Binder recognition at a loop-rich site on SixA

The target is SixA from Oceanospirillaceae, a phosphatase that removes phosphate from histidine residues in proteins. The site is formed mostly by loops and mixes charged side chains with aromatic and other nonpolar surfaces.

Target sequence: MKFYLMRHGEAEFTAPSDAQRHLTEQGVALLNRRLDSLKQELHDISCIIHSPYVRTLETAELVSRCFNVSDLYSSDLWTPESSPEKALASLEPYTEHTPLIVTHMPIIAYVEALCCEGNVSSPRSFGCGEISSITADWPAAGLGVLTHRF

The starting design is a helical minibinder of 74 residues: MERSPRFLELERYAEDFAAFARAEGLPVPPDGEITPRVVSAAVDLLARLVESGEITEEEAEELQEAHRDVFERF

This is the structural model for those sequences.
Amino acid sequence: MKFYLMRHGEAEFTAPSDAQRHLTEQGVALLNRRLDSLKQELHDISCIIHSPYVRTLETAELVSRCFNVSDLYSSDLWTPESSPEKALASLEPYTEHTPLIVTHMPIIAYVEALCCEGNVSSPRSFGCGEISSITADWPAAGLGVLTHRF
Amino acid sequence: MERSPRFLELERYAEDFAAFARAEGLPVPPDGEITPRVVSAAVDLLARLVESGEITEEEAEELQEAHRDVFERF
């Protein structure tokens, strides 16, 4: 299988709650330019999974519009402090698909390390809007290969 | 430009997020690690203080900017 891990875009600090922080105007503009420049690389996205936070939903909606992908799924398994093992295993039903997952630091870095390194000892930081491409025979610890970073 | 009394209390910790969080009773781990939980609690705290009128939106933004490296982390 192949999947993408994406960190949400730049978000406002002021909101009624942390979960309700919106993307900034600059965050939206930067994401749109970045995604447009990546159409050849990301054209194979078939569905989008996102955490239930506003900033990840809004990022997923931008991806959906850019790549004409209508299948968006919200998942509580991809919040910042969710289990990276459970999050990775949640991709098992998607082995015949190419999902793009919109999530947060630190979980995004832990899932990448878990899948590609077999452990979470050396996670790599993600900036806002950064994307990793991973291939794996199965979405489990140590079975993935990081193929590209965008 | 009269500052809110609550803002002046919070401003005392503008250079040390962990000290700010502990003073406000936020869930800082014993080792002082800055976690998504404590940052989320800080966002929620500042939102409640604005909603209650204890600080202004501008004052909340100033506090968040003082700890920008923390609020940008998650």
């Amino acid at each position: 299988m192949k999947f993408y891990l994406m960190r949400h875009g730049e978000a406002e600090f002021t909101a009624p709650s942390d979960a309700q922080r919106h993307l900034t105007e600059q965050g939206v503009a930067l994401l749109n330019r970045r995604l447009d420049s990546l159409k050849q690389e990301l054209h194979d996205i078939s569905c989008i999974i996102h955490s239930p936070y506003v900033r990840t939903l809004e990022t997923a909606e931008l991806v959906s519009r850019c790549f004409n992908v209508s299948d968006l799924y919200s998942s509580d398994l991809w919040t910042p402090e969710s289990s990276p093992e459970k999050a990775l295993a949640s991709l098992e039903p998607y082995t015949e698909h190419t999902p793009l997952i919109v999530t947060h630091m630190p979980i995004i870095a832990y899932v990448e390390a878990l899948c590609c390194e077999g452990n979470v000892s050396s996670p790599r930081s993600f900036g806002c809007g950064e994307i990793s491409s991973i291939t794996a025979d199965w979405p489990a610890a140590g079975l993935g290969v990081l193929t590209h970073r965008f | 430009m009269e500052r809110s009394p609550r803002f002046l209390e919070l401003e005392r910790y503008a250079e040390d997020f962990a000290a700010f969080a502990r003073a406000e009773g936020l869930p800082v781990p014993p080792d002082g690690e800055i976690t998504p939980r404590v940052v989320s609690a800080a966002v929620d705290l500042l939102a409640r203080l604005v909603e209650s009128g204890e600080i202004t939106e501008e004052e909340a933004e100033e506090l968040q900017e003082a700890h920008r490296d923390v609020f940008e982390r998650f």

All structures here are computed, and each effect is a prediction drawn from the modelled interface, not a measurement.

The binder's third helix lies against the target's Pro16, Ser17, Asp18, Pro80 and Glu81, and its fourth against the target's Phe13 and Thr14. Its C-terminus reaches the target's Arg7, His8 and Arg55. Every change is made to the binder, and each design is compared with the current lead, initially the starting design.

The first design changes glutamate 72 to proline, arginine 73 to proline and phenylalanine 74 to tyrosine. Glu72 touches the target's Phe13 and hydrogen-bonds through its backbone to Arg7, which Arg73 only grazes. Phe74 rests on the target's Met105 and Pro106, with backbone bonds to His8 and Arg55. The design ranks far worse and has no reliable placement on the target. Consecutive prolines may distort the backbone that makes these bonds.

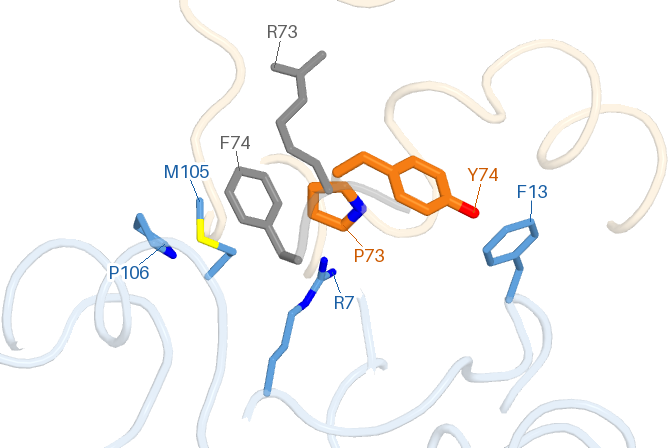
Phenylalanine 74 to tyrosine and arginine 73 to proline, laid onto the earlier pose near the target's Arg7, Phe13, Met105 and Pro106, with old side chains gray, new ones orange and target residues blue. Only one of the repeated predictions is pictured each time, with dashes for its possible hydrogen bonds; some don't hold up in repeat predictions, and the text doesn't count them.

Another design combines aspartate 44 to proline with glutamate 72 to arginine. Asp44 touches the target's Ser17 and hydrogen-bonds to the backbone of Asp18, while Glu72 meets Arg7 and Phe13. The predicted effect is strongly negative, and the binder's position becomes uncertain. Proline cannot reproduce the aspartate's bond and may bend the third helix, though the arginine could also contribute.

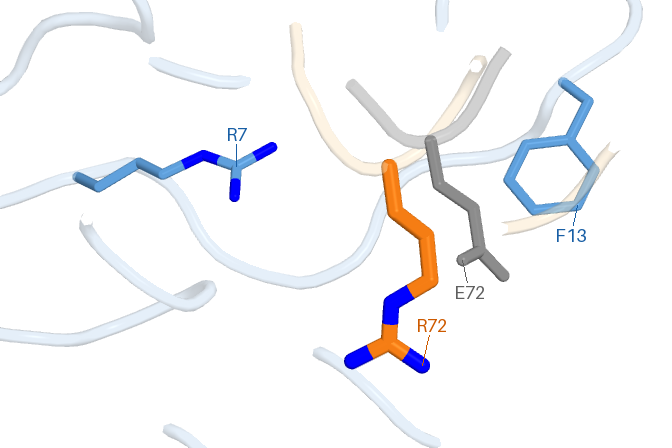
Glutamate 72 to arginine, near the target's Arg7 and Phe13.

Proline 36 to lysine comes with phenylalanine 74 to asparagine. Pro36 sits against the target's Pro80, Glu81 and Pro106, and Phe74 covers Met105 and Pro106. This pair ranks far worse, with no dependable model of the complex. Replacing both rings with polar groups plausibly leaves a largely nonpolar patch without a partner.

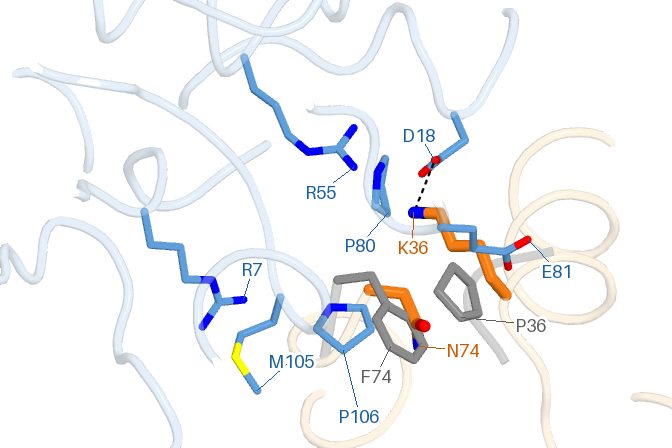
Phenylalanine 74 to asparagine and proline 36 to lysine, with the target's Arg55, Pro80, Glu81, Met105 and Pro106.

Arginine 68 to tyrosine alters a fourth-helix residue that leans on the target's Phe13. The ranking is essentially unchanged, and the current lead stays. Tyrosine touches the same ring, suggesting that either flat group can serve here.

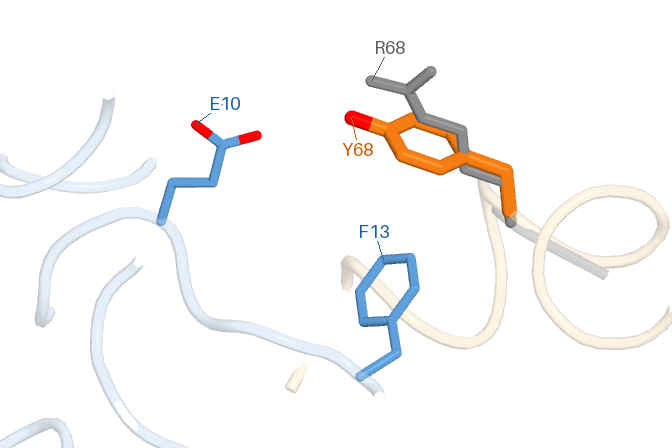
Arginine 68 to tyrosine, beside the target's Glu10 and Phe13.

Proline 36 to isoleucine and alanine 47 to proline affect opposite ends of the third helix, where Pro36 meets the target's Pro80, Glu81 and Pro106, and Ala47 meets Pro16. The result ranks far worse, and no clear pose emerges. Proline suits the start of a helix but lacks the amide hydrogen needed further along, so both changes may disturb the helix.

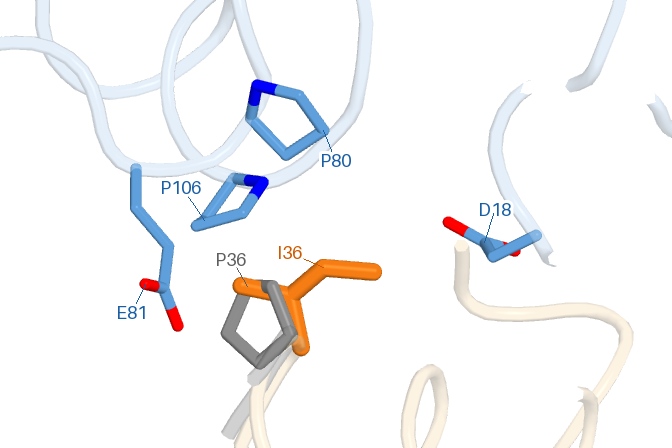
Proline 36 to isoleucine, near the target's Asp18, Pro80, Glu81 and Pro106.

Valine 43 to alanine, aspartate 44 to alanine and arginine 68 to tyrosine are tried together. Val43 touches the target's Asp18, Asp44 engages Ser17 and Asp18, and Arg68 touches Phe13. The predicted effect is strongly negative, leaving the binding mode unresolved. Since the tyrosine alone is neutral, the likelier cause is trimming the side chains that hold the target's loop.

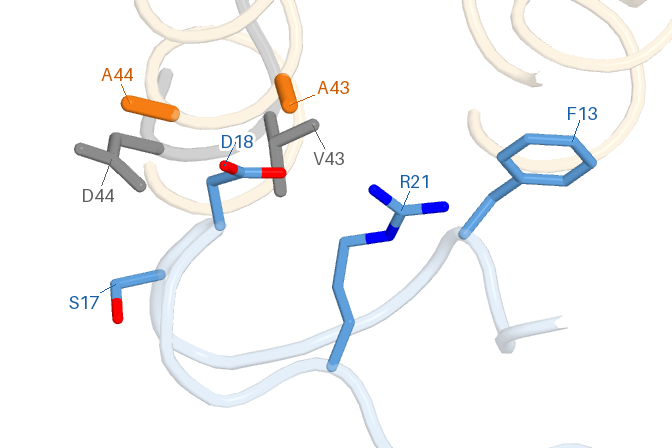
Valine 43 to alanine and aspartate 44 to alanine, facing the target's Phe13, Ser17, Asp18 and Arg21.

Alanine 47 to tryptophan is paired with phenylalanine 74 to methionine. The old residues lie against the target's Pro16 and its Met105 and Pro106, respectively. The design ranks far worse and cannot be placed with confidence. Tryptophan may be too bulky, or flexible methionine a poor substitute for a ring.

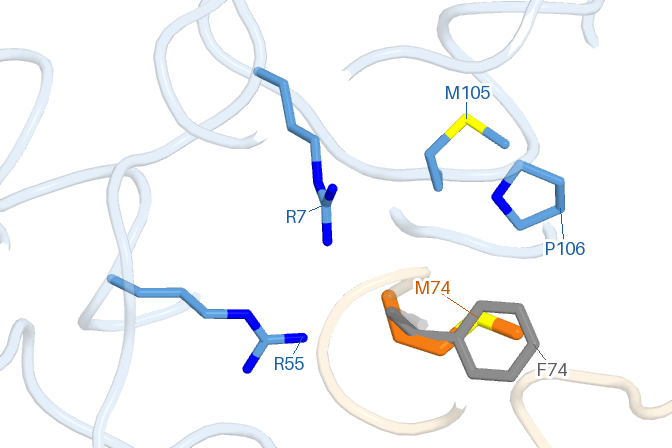
Phenylalanine 74 to methionine, among the target's Arg7, Arg55, Met105 and Pro106.

The next design changes alanine 42 to glycine, leucine 45 to lysine and arginine 73 to glutamine. Ala42 and Leu45 have no consistent target contact, and Arg73 just brushes the target's Arg7 and Met105. It ranks worse, with an uncertain pose. The contacts explain little, but glycine and the loss of a leucine could weaken the binder's own fold.

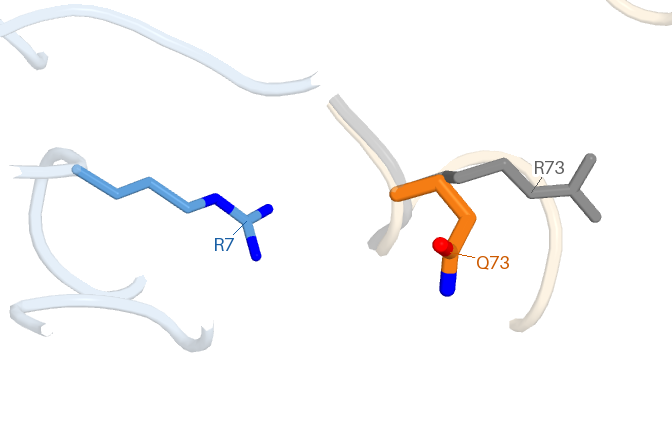
Arginine 73 to glutamine, near the target's Arg7.

Glutamine 64 to tyrosine replaces a residue that touches the target's Phe13 and hydrogen-bonds to its backbone and to Thr14. The predicted effect is positive, and this design becomes the current lead. Tyr64 keeps both interactions with Phe13 but gives up Thr14. A broader aromatic surface probably more than repays the lost bond.

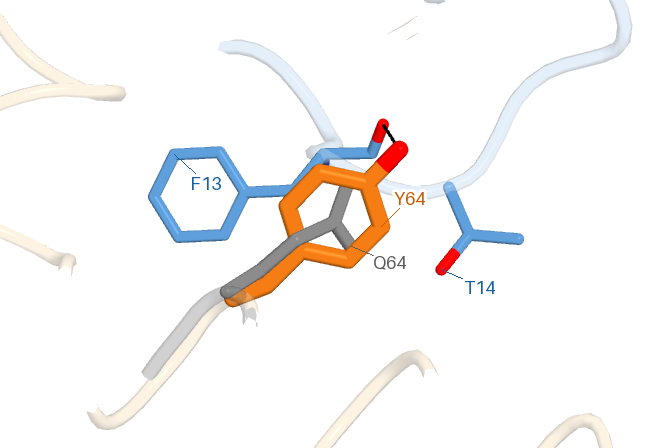
Glutamine 64 to tyrosine, beside the target's Phe13 and Thr14.

To this lead are added valine 43 to phenylalanine and glutamate 61 to lysine. Val43 reaches only the target's Asp18, and Glu61 scarcely meets Thr14. The design ranks far better, and both changes are carried forward. Phe43 now touches the target's Phe13, Ala15, Ser17, Asp18 and Arg21, while Lys61 lies along Phe13.

Neighboring contacts shift too. The binder's Tyr64 trades its bond to the Phe13 backbone for one to the target's Arg21. Its Glu57 bonds to the target's Thr14 and its Phe71 backbone to Arg21, while Phe71 and Glu72 leave Phe13. The new ring appears to fill a hollow in the loop, although its share of the gain cannot be separated from the lysine's.

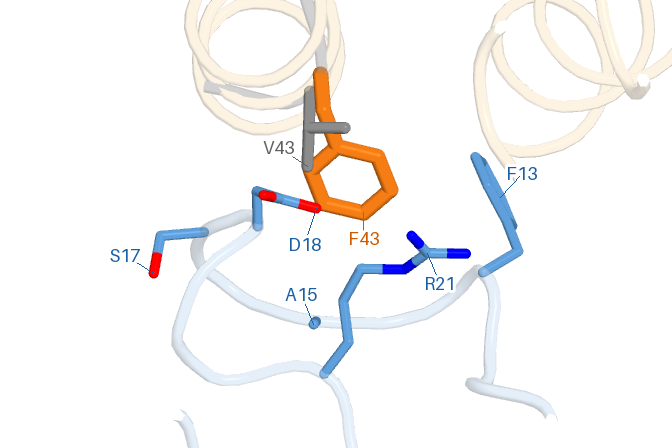
Valine 43 to phenylalanine, among the target's Phe13, Ala15, Ser17, Asp18 and Arg21.

Glutamate 72 to arginine is now tried alone. In the current lead, Glu72 bonds through its backbone to the target's Arg7 and sits near the like charge of Glu10. The design ranks worse. Arg72 keeps the backbone bond and forms a salt bridge with Glu10, but the binder's Glu57 and Phe71 lose their bonds to the target's Thr14 and Arg21. The new charge pair seems to cost more elsewhere than it gains.

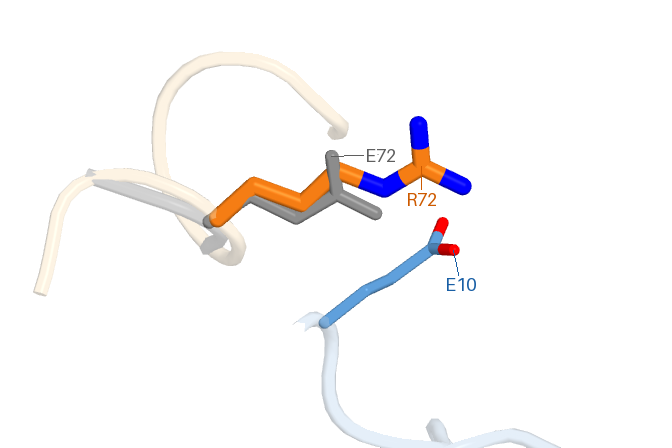
Glutamate 72 to arginine, beside the target's Glu10.

Arginine 12 to glutamate reverses a charge on the first helix, at a position with no regular target contact. The predicted effect is neutral, and the current lead is retained. Glutamate also stays clear of the target, which likely explains the indifference.

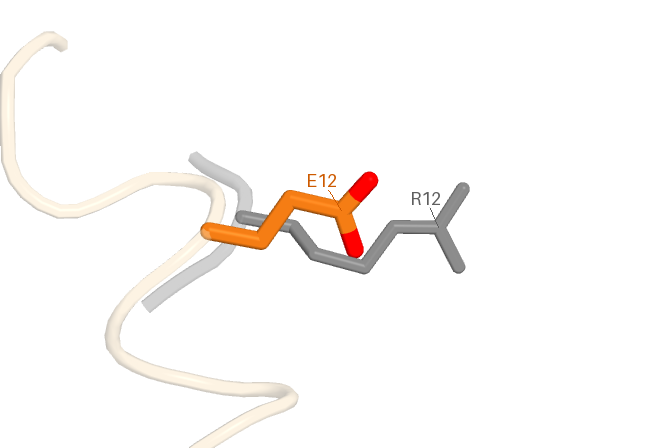
Arginine 12 to glutamate, with no target residue close enough to draw.

The same change, arginine 12 to glutamate, then joins tyrosine 13 to asparagine and glutamate 51 to alanine. None of these binder residues has a lasting contact with the target. The combination ranks better and becomes the current lead. The new residues also lie off the interface, so contacts do not explain the gain. As Glu12 alone is neutral, the other changes or the combination may act through the binder's fold.

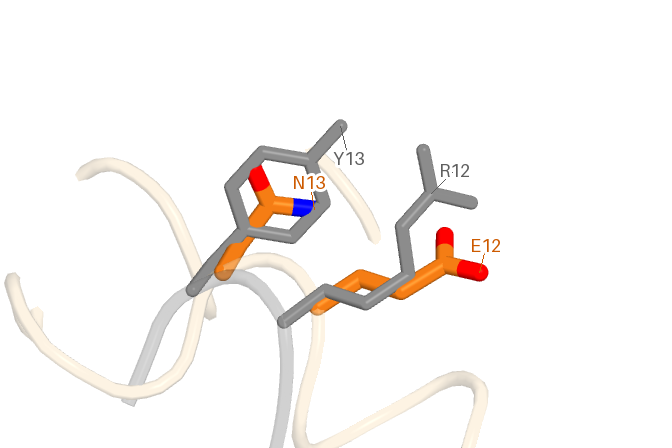
Arginine 12 to glutamate and tyrosine 13 to asparagine, with no target residue close enough to draw.

Aspartate 44 to lysine is combined with glutamate 72 to aspartate. Asp44 holds the target's Ser17 and Asp18, and Glu72 bonds to Arg7 near Glu10. The predicted effect is strongly negative. Lys44 no longer engages the target, and the binder's Ser40 loses its hold on Asp18. New salt bridges, from Asp72 to the target's Arg21 and from the binder's Arg68 to Glu10, apparently cannot compensate for releasing the loop.

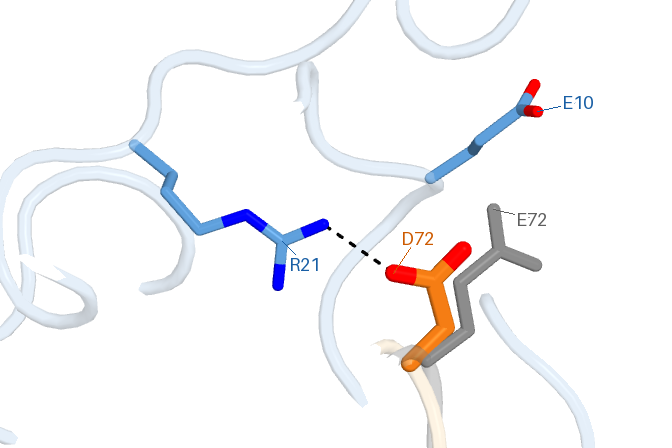
Glutamate 72 to aspartate, near the target's Glu10 and Arg21.

Aspartate 44 to lysine also appears with phenylalanine 71 to histidine and phenylalanine 74 to tyrosine. Asp44 engages the target's Ser17 and Asp18, and the Phe71 backbone bonds to Arg21. Phe74 rests on the target's Pro106, with backbone bonds to His8, Arg55 and His104. This design ranks far worse and yields no trustworthy pose. Losing Asp44 may be enough, so the more polar rings cannot be judged separately.

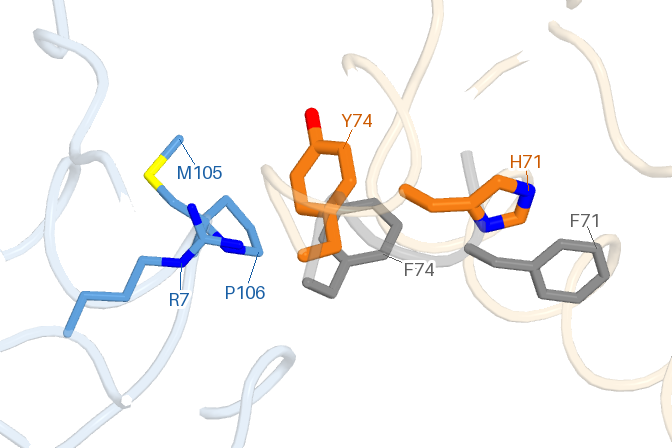
Phenylalanine 74 to tyrosine and phenylalanine 71 to histidine, near the target's Arg7, Met105 and Pro106.

Aspartate 44 to histidine, made alone, tests the contact with the target's Ser17 and the Asp18 backbone. The predicted effect is strongly negative, and the binder has no settled position. A short carboxylate is well suited to accepting a backbone hydrogen bond, and histidine, like the other replacements tried here, probably cannot match its geometry and charge.

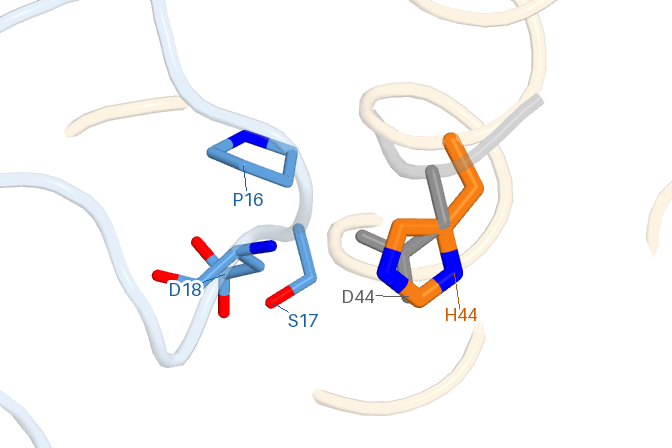
Aspartate 44 to histidine, beside the target's Pro16, Ser17 and Asp18.

Arginine 37 to lysine, phenylalanine 43 to isoleucine and alanine 47 to valine all fall on the third helix. The Arg37 backbone bonds to the target's Glu81, Phe43 fills the loop from Phe13 to Arg21, and Ala47 meets Pro16. The design ranks far worse. Ile43 retains only Asp18 and Arg21, while Lys37 and Val47 hardly reach the target. The binder's Leu46 and Phe74 gain contacts with the target's Phe13 and Met105, but Asp44 leaves Ser17 and Phe71 loses Arg21. The branched side chains may seat the helix less snugly.

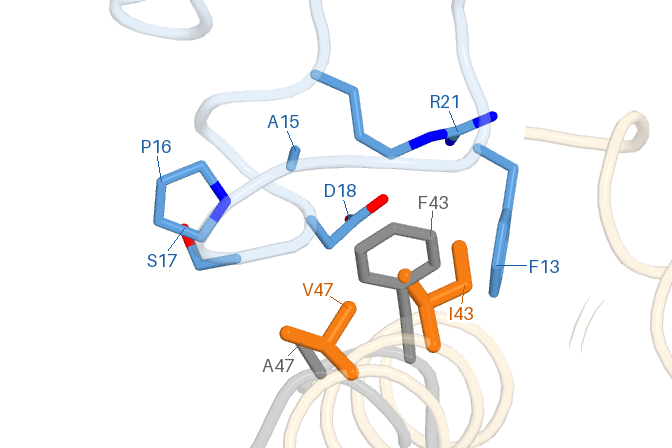
Phenylalanine 43 to isoleucine and alanine 47 to valine, facing the target's Phe13, Ala15, Pro16, Ser17, Asp18 and Arg21.

Alanine 47 to leucine accompanies alanine 60 to proline. These alanines touch the target's Pro16 and Phe13, respectively. The predicted effect is strongly negative. Leu47 leaves Pro16 for the target's Phe13, Thr14, Ala15 and Ser17, and Pro60 still meets Phe13. Despite added contacts with the target's Met105 and Pro106, the binder's Asp44 loses Ser17, Lys61 loses Phe13 and Tyr64 loses Arg21. Leucine may crowd the loop, or proline distort the fourth helix.

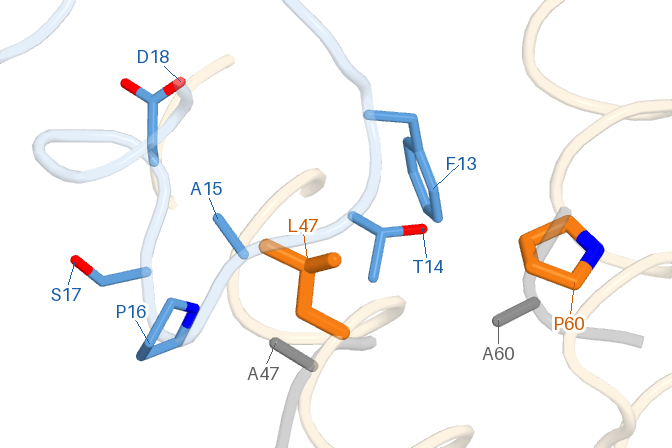
Alanine 47 to leucine and alanine 60 to proline, along the target's loop from Phe13 to Asp18.

Phenylalanine 43 to valine is paired with lysine 61 to arginine. Phe43 sits within the target's loop, and Lys61 lies along its Phe13. The design ranks far worse. Val43 reaches only Asp18, and Arg61 just skims Phe13 and Thr14. The binder's Pro36 gains contact with the target's Pro106, but the bonds from Glu57 to Thr14 and from Tyr64 and Phe71 to Arg21 disappear. This suggests that Phe43 and Lys61, singly or together, support the surrounding polar network.

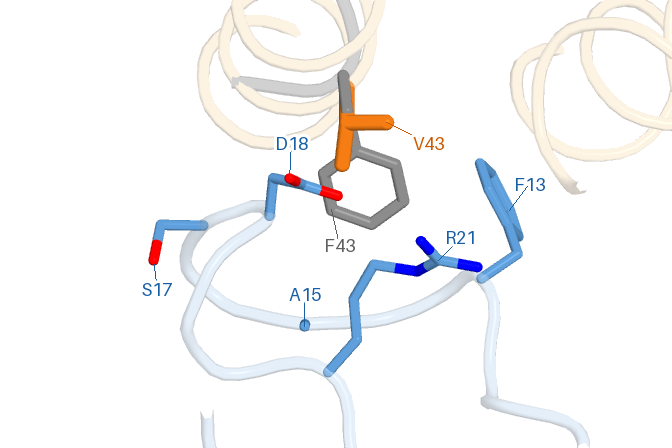
Phenylalanine 43 to valine, facing the target's Phe13, Ala15, Ser17, Asp18 and Arg21.

The best design overall carries Glu12, Asn13, Phe43, Ala51, Lys61 and Tyr64. It ranks far better than the start and has a confidently predicted interface.

Its sequence is: MERSPRFLELEENAEDFAAFARAEGLPVPPDGEITPRVVSAAFDLLARLVASGEITEEEAKELYEAHRDVFERF

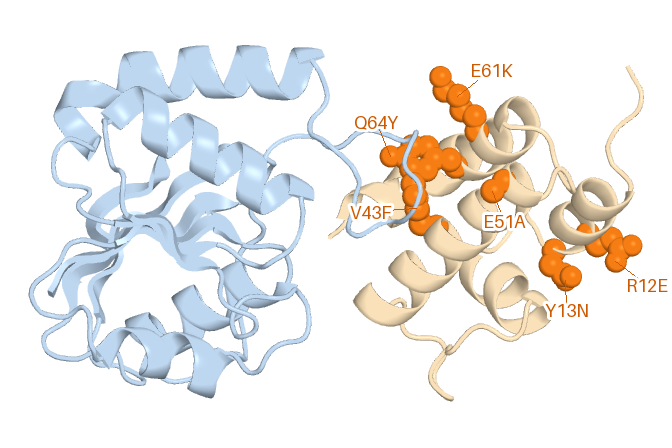
The whole final complex, with the target pale blue, the binder pale orange and side chains that differ from the start shown as orange spheres.

The predictions favor a binder that closely fits the target's loop from Phe13 to Arg21. They favor aspartate at binder position 44 to bond to the target's Asp18 backbone, supported by Ser40, and tyrosine at 64 to meet the target's Phe13 and Arg21. Phenylalanine at 43 fills the loop and is favored together with lysine at 61, which lies along the target's Phe13.

The favored designs also keep small alanines at 47 and 60, Pro36 against the target's Pro80 and Glu81, and Phe74 against its Pro106, although these positions are changed only in combinations. Backbone bonds from binder residues 71 to 74 to the target's Arg7, His8, Arg21, Arg55 and His104 complete the interface. The predictions argue against replacing Asp44, shrinking Phe43, placing prolines within the contact helices, and adding a salt bridge at the expense of existing hydrogen bonds.